Editing a minibinder against an archaeal NUDIX protein

The target is a NUDIX domain-containing protein from Archaea.

Target sequence: MNDEEELVACVKLEGGNVIIYPLSRGEAHKFNVPHIVVRVLGFNRDGLLLVQKRSKLKKSNPGKYTDTASGHVSPHEASSLTGLASAARRELLEEMGVDGEISFFTGPIYDEEDNEVNYAFLALINSTPAFGSEVDPEGSGFKTPSELREMLSSQPFVHIAKFLWEMFLEKYPCLDDVKRLASGFRSAVPGKDLRKDLASLLTPRQSG

Starting binder: MIRRRLRVRFRDGVRLGLVDVEDLDDQDYDVYVIRADGSDNDPVNLNPAGDRVVIVLPSGESLIVPASNVELVDDDDQ

In silico complex, binder last:
């Protein structure tokens, strides 16, 4: 399969409206077109966080640590946050070989450099990962919050993933906090229309 | 992660894909700095070669831009 031919959900603003439309991944990248990406921060009942290290063979960010899983979304998946949650589960399964309960965490986060509109989800993982071929099996795995905090200060991370993990650790700073999150965890994904959600980026808050 | 309230000025010629830079330019925001390495540098001492700036809008949305695209200005009282 050629990843450059995969259709991705692009975003543009026309006449005060948010428009979501398809382009191939190669075209979106070539023309610096903003497009939607889902990201997963995974954890288990033992309070451990599932951290991915990218294969050294990847074209972008080779060998860097990142979130648990991430990927582009199809235009069909991009109609709502519920559709994005389904894409997040799909990416989690494809990259890390696990499934889990999914809840919305944060977003949108517009990454201008990579032209990505990021939506991040939490995933409660109840099984052992089976790492995909583009994942470094030696570097990837479950880490304690303390280990991750040390890694964030000493290891190279994909910058959006570093921001997301730091945001996570502000809310859930230690192992017991993550255990408590896991014990009460329920799927919670708002039924938002993405066009309405993204419109807030069009009109940054002004005084008055 | 250290949050600071700083003025963000975009450098000449910068364009953003989703929003007009002029709607954001030369205003105060809560900002975070994502360091290229693990350093704990002061948010106003950016490394343009690899740092990124997270600009938090009042409604809670965030934008991430390369440090090379912006200047962060601290006031005299800091």
């Amino acid at each position: 399969m050629n990843d450059e031919e995969e259709l991705v959900a692009c975003v543009k603003l026309e006449g005060g409206n948010v428009i979501i439309y398809p382009l191939s991944r190669g075209e979106a990248h070539k023309f610096n077109v903003p497009h939607i990406v889902v990201r997963v921060l995974g954890f288990n009942r033992d309070g451990l966080l599932l951290v991915q290290k990218r294969s050294k063979l990847k074209k972008s960010n080779p060998g860097k640590y990142t979130d648990t899983a991430s990927g582009h979304v199809s235009p069909h998946e991009a109609s709502s946050l519920t559709g994005l949650a389904s894409a997040a589960r799909r990416e989690l399964l494809e990259e890390m070989g696990v499934d889990g309960e999914i809840s919305f965490f944060t977003g949108p986060i517009y990454d201008e450099e990579d032209n990505e509109v990021n939506y991040a989800f939490l995933a409660l993982i109840n099984s052992t990962p089976a790492f995909g071929s583009e994942v470094d099996p030696e570097g990837s795995g479950f880490k304690t919050p303390s280990e991750l905090r040390e890694m964030l200060s000493s290891q190279p991370f994909v910058h959006i993933a570093k921001f997301l993990w730091e945001m996570f650790l502000e809310k859930y700073p230690c192992l017991d906090d993550v255990k408590r999150l896991a014990s009460g965890f329920r799927s919670a994904v708002p039924g938002k229309d993405l066009r309405k959600d993204l419109a807030s980026l069009l009109t940054p808050r002004q005084s008055g | 992660m250290i949050r600071r309230r700083l003025r963000v000025r975009f450098r000449d010629g910068v364009r953003l894909g989703l929003v007009d830079v002029e709607d954001l330019d030369d205003q105060d925001y809560d900002v975070y700095v994502i360091r290229a390495d693990g350093s704990d540098n002061d948010p106003v001492n950016l490394n343009p070669a690899g740092d990124r700036v997270v600009i938090v809008l009042p409604s809670g949305e965030s934008l991430i831009v390369p440090a090379s695209n912006v200047e962060l200005v601290d006031d005299d009282d800091q």

All structures and changes in binding described here are computed predictions, and none has been measured in the lab.

The first design makes the binder edits M1->W, I34->K, R35->Q and L57->Y, and its predicted affinity is much lower. In the starting binder, M1 rests on the target's helical F163, E166 and E170, and I34 lies against target H159, K162 and F163. The variant cannot be placed reliably, so its contacts are unknown. One possible cost is a new positive charge beside target K162. The starting binder remains the incumbent, the best design so far and the base for further edits.

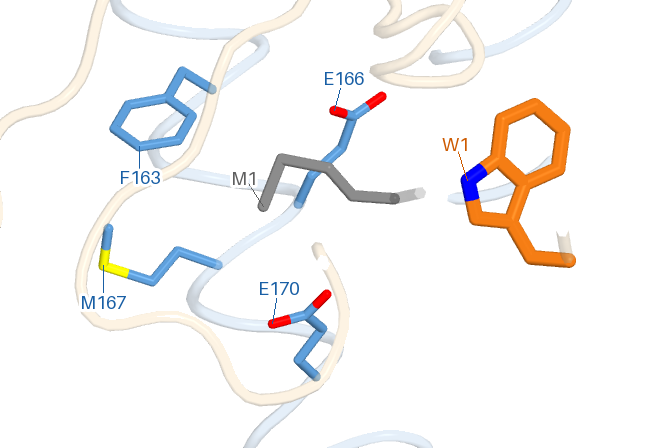
M1->W laid onto the earlier pose near target F163, E166, M167 and E170, with the old side chain gray, the new one orange and target residues blue. Only one of the repeated predictions is pictured each time, with dashes for its possible hydrogen bonds; the text goes by what most predictions agree on, which may be fewer bonds.

Combining L18->I, R52->Q, L57->R and I64->F is expected to hurt badly. Binder Q52 has only a hydrogen bond to target E113, where arginine formed a salt bridge, and binder I18 leaves target V11 and P34 for L201 and L202. Binder F64 keeps its backbone bonds to target Y110 and E112 and also reaches H159, I160 and F163. The ring's added contacts do not rescue the set, which is dropped.

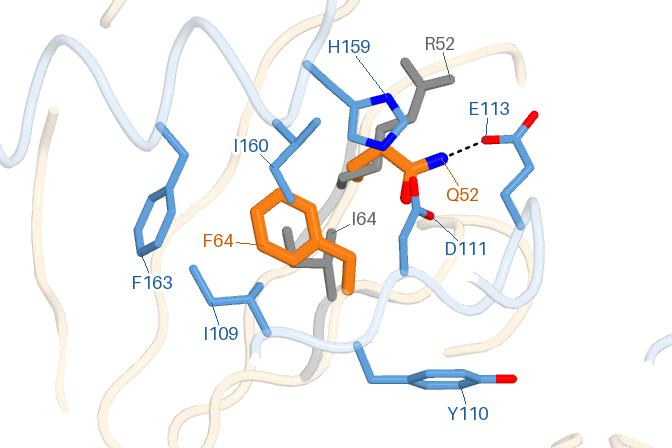
I64->F and R52->Q with target I109, Y110, E113, H159, I160 and F163.

For L18->I, P58->D, S59->Q and E61->Q, the predicted effect is negative. Binder I18 keeps target V11 and P34 but trades Y110 for L201 and L202, while binder Q61 stays on target P108 and L201 and hydrogen-bonds to S200. Elsewhere, binder I34 loses target F163. Poorer packing on the two aromatic rings may explain the decline.

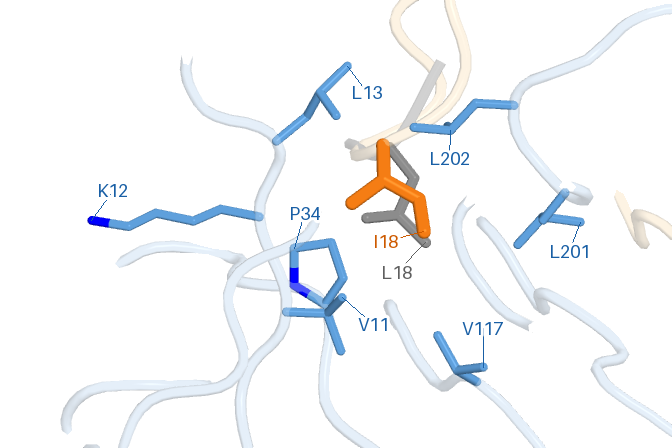
L18->I among target V11, P34, L201 and L202.

With L18->V and V54->M, predicted affinity is far lower. In the incumbent, L18 sits on target V11, P34 and Y110, and V54 touches target F163. No dependable pose emerges for the variant. Valine may be too short for the first site, or methionine too long for the second, even though both remain hydrophobic.

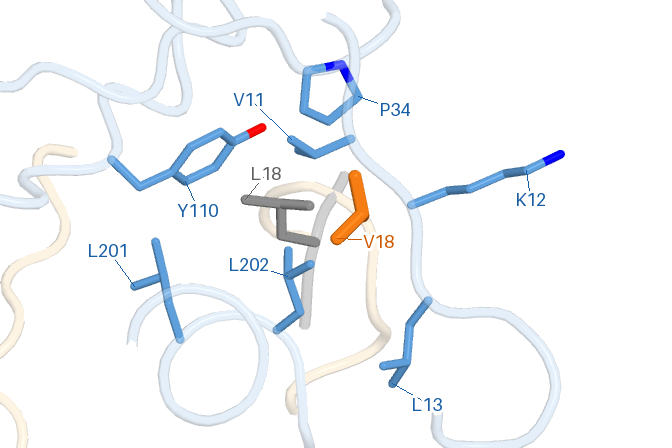
L18->V with target V11, K12, L13, P34 and Y110.

The next design carries R35->Y, R52->S, L63->F and I64->W, and the predicted effect is strongly negative. Binder L63 and I64 belong to the strand that pairs with the target's backbone at Y110 and E112. The new arrangement is uncertain, but large rings could disturb that pairing, and serine cannot reproduce binder R52's salt bridge to target E113.

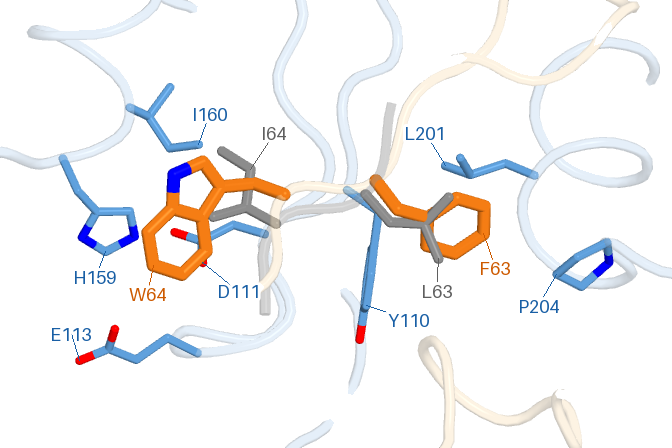
I64->W and L63->F near target Y110, E113, H159 and I160.

Together, M1->L and G17->S are expected to help. Binder L1 keeps target F163 and E166 and exchanges the charged E170 for M167, a natural partner for leucine. Binder G17 offered only a backbone hydrogen bond to target Y110. Serine adds a small polar side chain, hydrogen-bonding to target Y110, E112 and N115 and fitting against P34. Binder N41 also gains a hydrogen bond to target E166. Either edit could be responsible, and both enter the new incumbent.

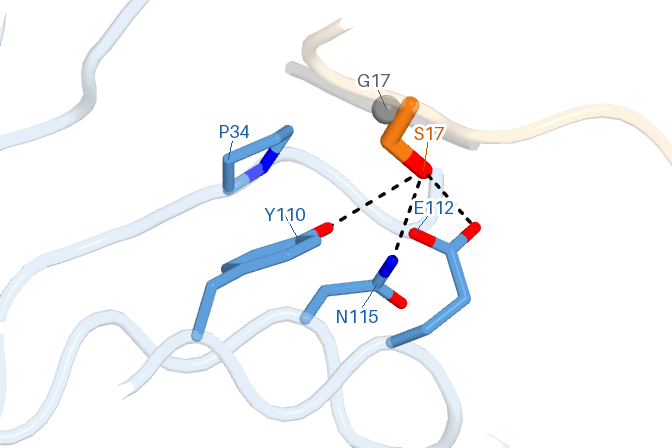
G17->S with target P34, Y110, E112 and N115.

Adding V19->A and R52->M to this incumbent lowers predicted affinity. Binder A19 no longer reaches target L202 and P204. Binder M52 still lies along target E113 and H159, but has no charge for a salt bridge. Either loss could matter, and neither edit is kept.

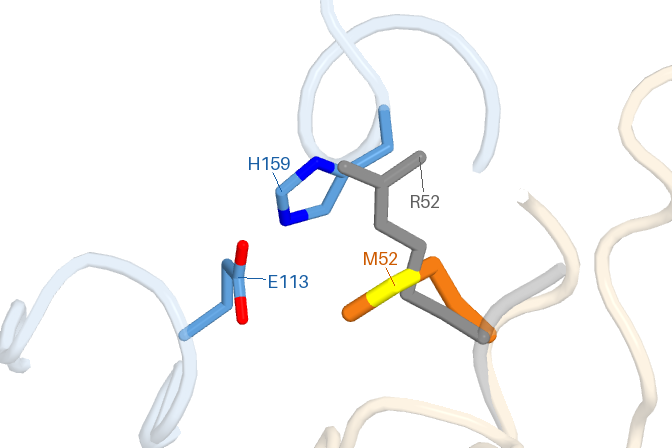
R52->M beside target E113 and H159.

The pair S17->H and R35->Y leaves predicted affinity about the same. Binder H17 still hydrogen-bonds to target E112 and N115, though its packing moves from target P34 and Y110 to N32 and E112. Binder position 35 bonds to target K162 through its backbone, which tyrosine does as arginine did. These preserved bonds may explain the tolerance. The incumbent stays.

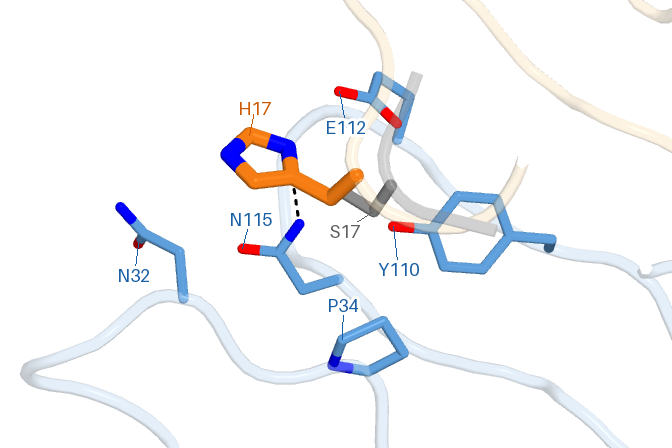
S17->H with target N32, P34, Y110, E112 and N115.

A design with V54->Y and E61->S is expected to hurt. Binder Y54 touches target F163 just as valine did, finding no new partner for its bulk. Binder S61 retains target P108 and L201 but loses S200. Binder S17 also gives up some of its contacts with target Y110 and E112, suggesting that the disturbance spreads beyond the edited strands.

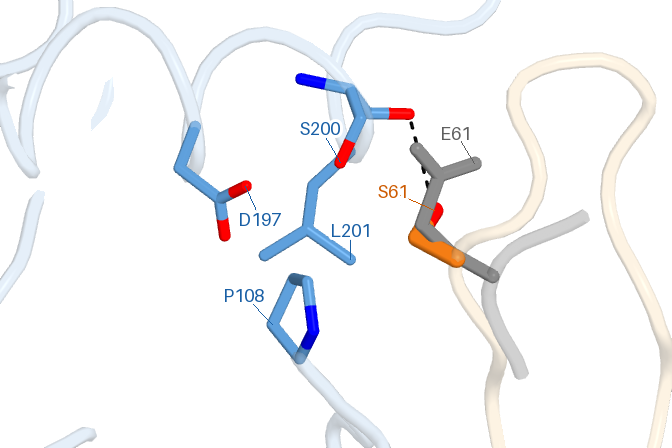
E61->S near target P108, D197, S200 and L201.

The predicted effect of S17->F with G38->S is negative. Binder F17 spreads over target P34, Y110, E112, N115 and V117, but its side chain cannot form hydrogen bonds, and it may cover polar groups without satisfying them. Binder position 38 goes from grazing the target to no lasting contact, and binder N41 loses its bond to target E166, so replacing the flexible glycine may contribute too.

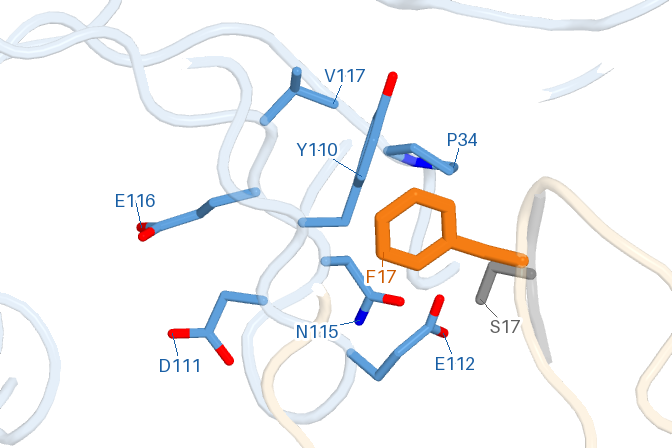
S17->F with target P34, Y110, E112, N115 and V117.

After L1->E, L16->A, I34->R and G38->N, predicted affinity is much lower. The variant has no trustworthy pose, so only the old contacts offer clues. Binder E1 would bring a negative charge to target E166, and binder R34 a positive one to target K162, each replacing hydrophobic packing with possible repulsion. Binder A16 also shortens a side chain that rested on target E112.

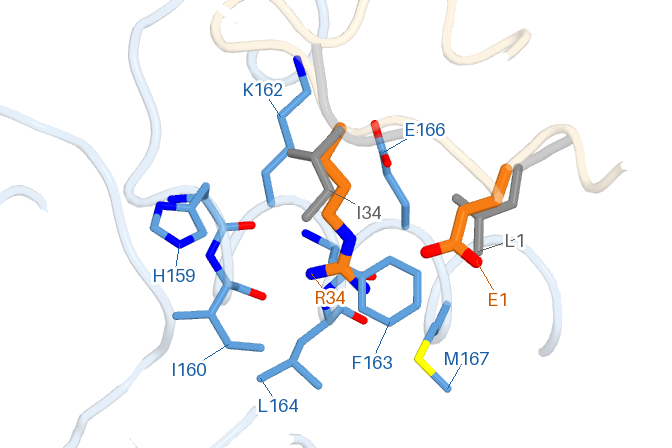
I34->R and L1->E laid onto the earlier pose, with target H159, K162, F163, E166 and M167.

Making L1->Y and G38->L gives lower predicted affinity. Binder Y1 stays on target E166 and hydrogen-bonds to E170, but leaves F163 and M167. Binder L38 finds no stable partner, and binder N41 again loses target E166. An exposed hydrogen bond may be poor compensation for the lost nonpolar packing.

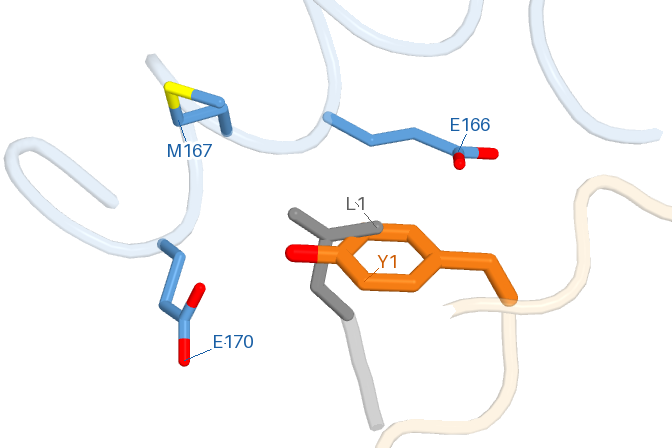
L1->Y with target E166, M167 and E170, the old binder laid onto the new pose.

The edits I34->N and G38->I are expected to hurt greatly. The complex is too uncertain to show new contacts. Asparagine is a plausible misfit where binder I34 covered target H159, K162 and F163, since it offers little nonpolar surface. A branched isoleucine could also strain the binder loop that held glycine.

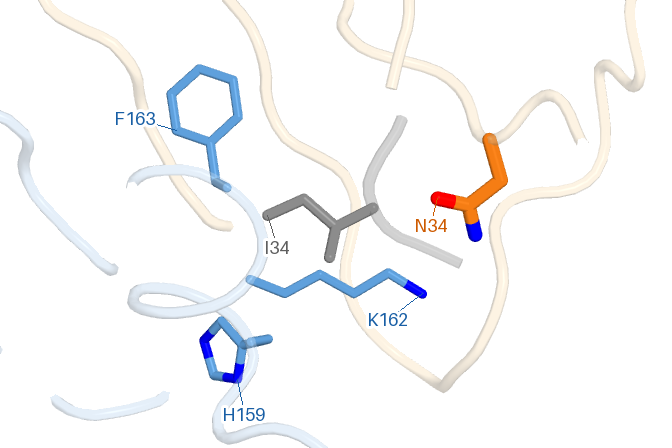
I34->N laid onto the earlier pose by target H159, K162 and F163.

When I34->N comes with N41->V, R52->K and L57->I, the predicted effect is strongly negative. Binder N34 only brushes target H159 and K162 and is off F163 altogether. Binder V41 loses the hydrogen bond to target E166, whereas binder K52 preserves the salt bridge to target E113. This points toward a weakened hold on the target helix, without isolating one edit.

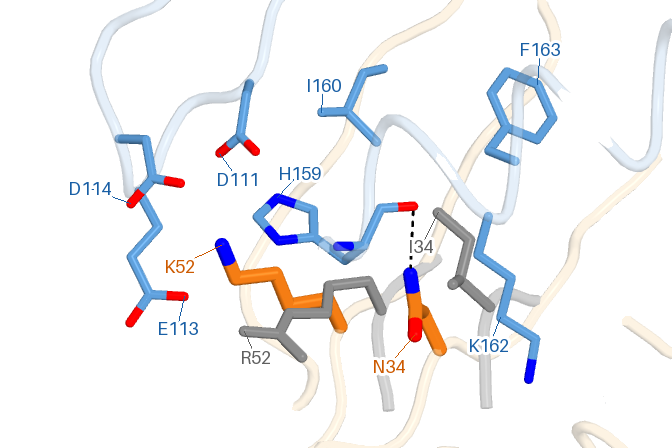
R52->K and I34->N with target E113, H159, K162 and F163.

Predicted affinity for I34->M with I64->Y is far lower. In the incumbent, I64 rests on target I109 while its backbone pairs with Y110 and E112, and I34 lies on the target helix. With no reliable pose, contacts cannot explain the result, though both sites may prefer the compact, branched shape of isoleucine.

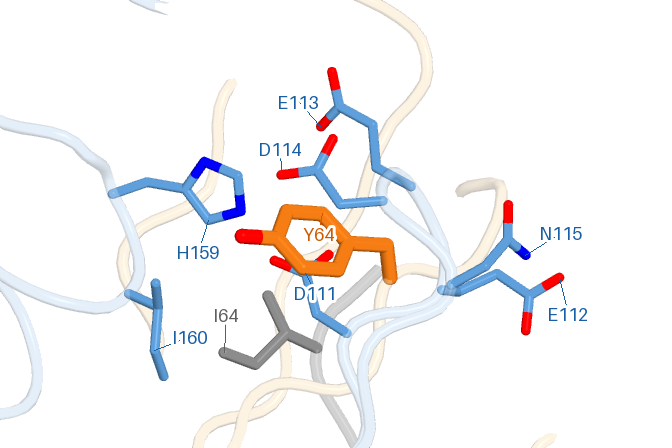
I64->Y laid onto the earlier pose near target D111, E112, E113, H159 and I160.

Another design combines R52->K, V54->L, L57->Y and E61->F, and is expected to hurt. Binder K52 keeps the salt bridge, L54 adds target M167, and F61 adds target Y110 and L202, while Y57 makes no sustained contact. The pose shifts, however, taking binder L1 off target M167 and binder S17 off target Y110. The larger side chains seem to gain contacts at the expense of existing ones.

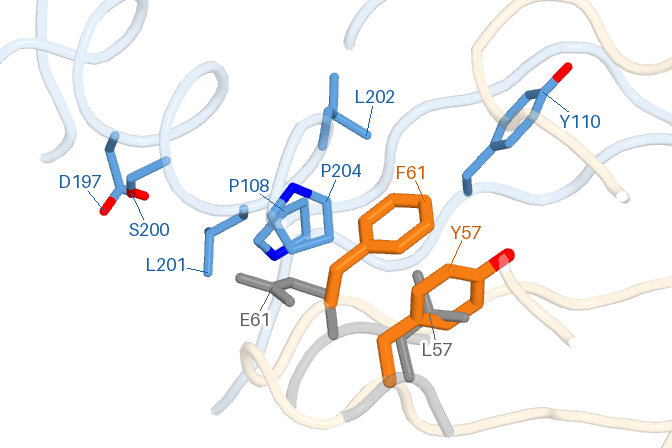
E61->F and L57->Y with target P108, Y110, L201, L202 and P204.

With Q27->Y, D37->P, E61->A and S62->M, predicted affinity is higher. Binder S62 touched target I109 and paired with the backbone of Y110. Methionine keeps both, adds a backbone bond to target P108, and stretches to F163 and M167, bridging the target's strand and helix. Binder A61 holds target P108, S200 and L201 with just a methyl side chain. Binder Y27 has no stable target contact, and P37 only skims target S153. M62 shows the clearest structural gain, but the credit belongs to the set, and all four edits join the incumbent.

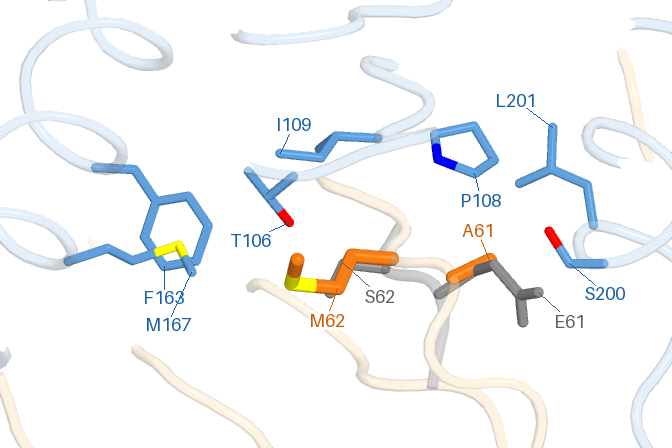
S62->M and E61->A with target P108, I109, F163, M167, S200 and L201.

For S17->A, V44->E, M62->K and N69->S, the predicted effect is roughly neutral. Binder A17 loses the hydrogen bond to target N115 but keeps P34 and the backbone bond to Y110. Binder K62 loses target M167 yet retains the strand pairing and the packing on I109 and F163, probably through its long hydrocarbon stem. Binder positions 44 and 69 have no regular target contact. Neither the serine hydroxyl nor methionine itself appears essential here, and the incumbent is retained.

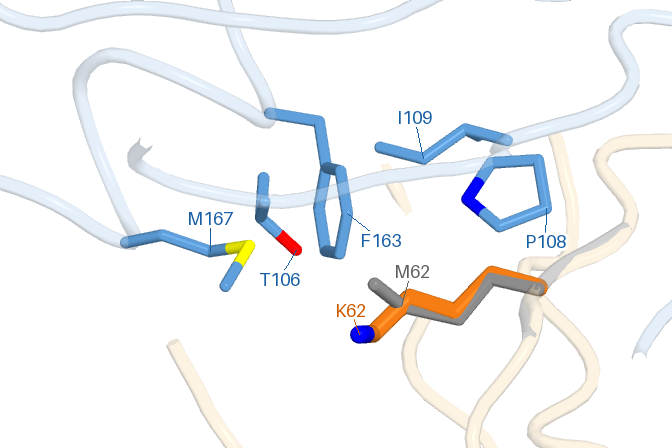
M62->K with target T106, P108, I109, F163 and M167.

The best design overall carries M1->L, G17->S, Q27->Y, D37->P, E61->A and S62->M, and its predicted affinity is much higher than the starting binder's.

Final binder: LIRRRLRVRFRDGVRLSLVDVEDLDDYDYDVYVIRAPGSDNDPVNLNPAGDRVVIVLPSGAMLIVPASNVELVDDDDQ

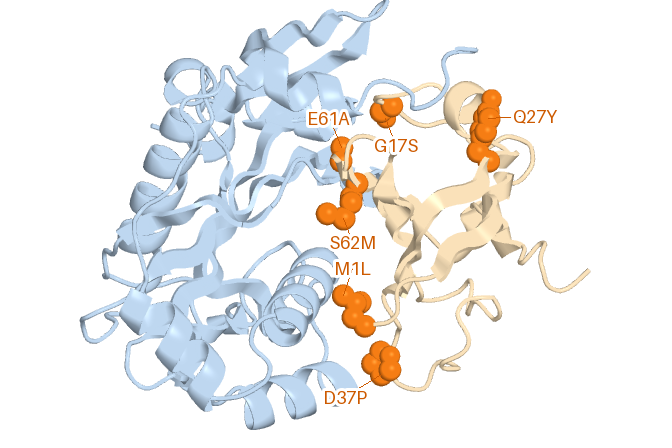
The final complex, with the target pale blue, the binder pale orange and side chains that differ from the start as orange spheres.

The predictions favor a binder whose strand at positions 62 to 64 pairs with the target backbone at P108, Y110 and E112, while binder L1, Y32, I34, V54 and M62 gather around target F163. Binder position 62 suits a long, flexible side chain, and alanine suffices at 61. On either side, the favored binder keeps L18 against target V11, P34 and Y110, and R52 paired with target E113. Serine suits binder position 17, with alanine and histidine tolerated in the designs that carry them.

The predictions disfavor replacing binder I34, placing aromatic rings at 64, putting aromatic or acidic residues at 1, enlarging V54, exchanging L18 for isoleucine or valine, and replacing G38 or R52. Each of these edits comes in company with others, so they are patterns rather than isolated effects. Overall, the modelled interface favors fitted aliphatic side chains around an intact strand pairing over added aromatic bulk.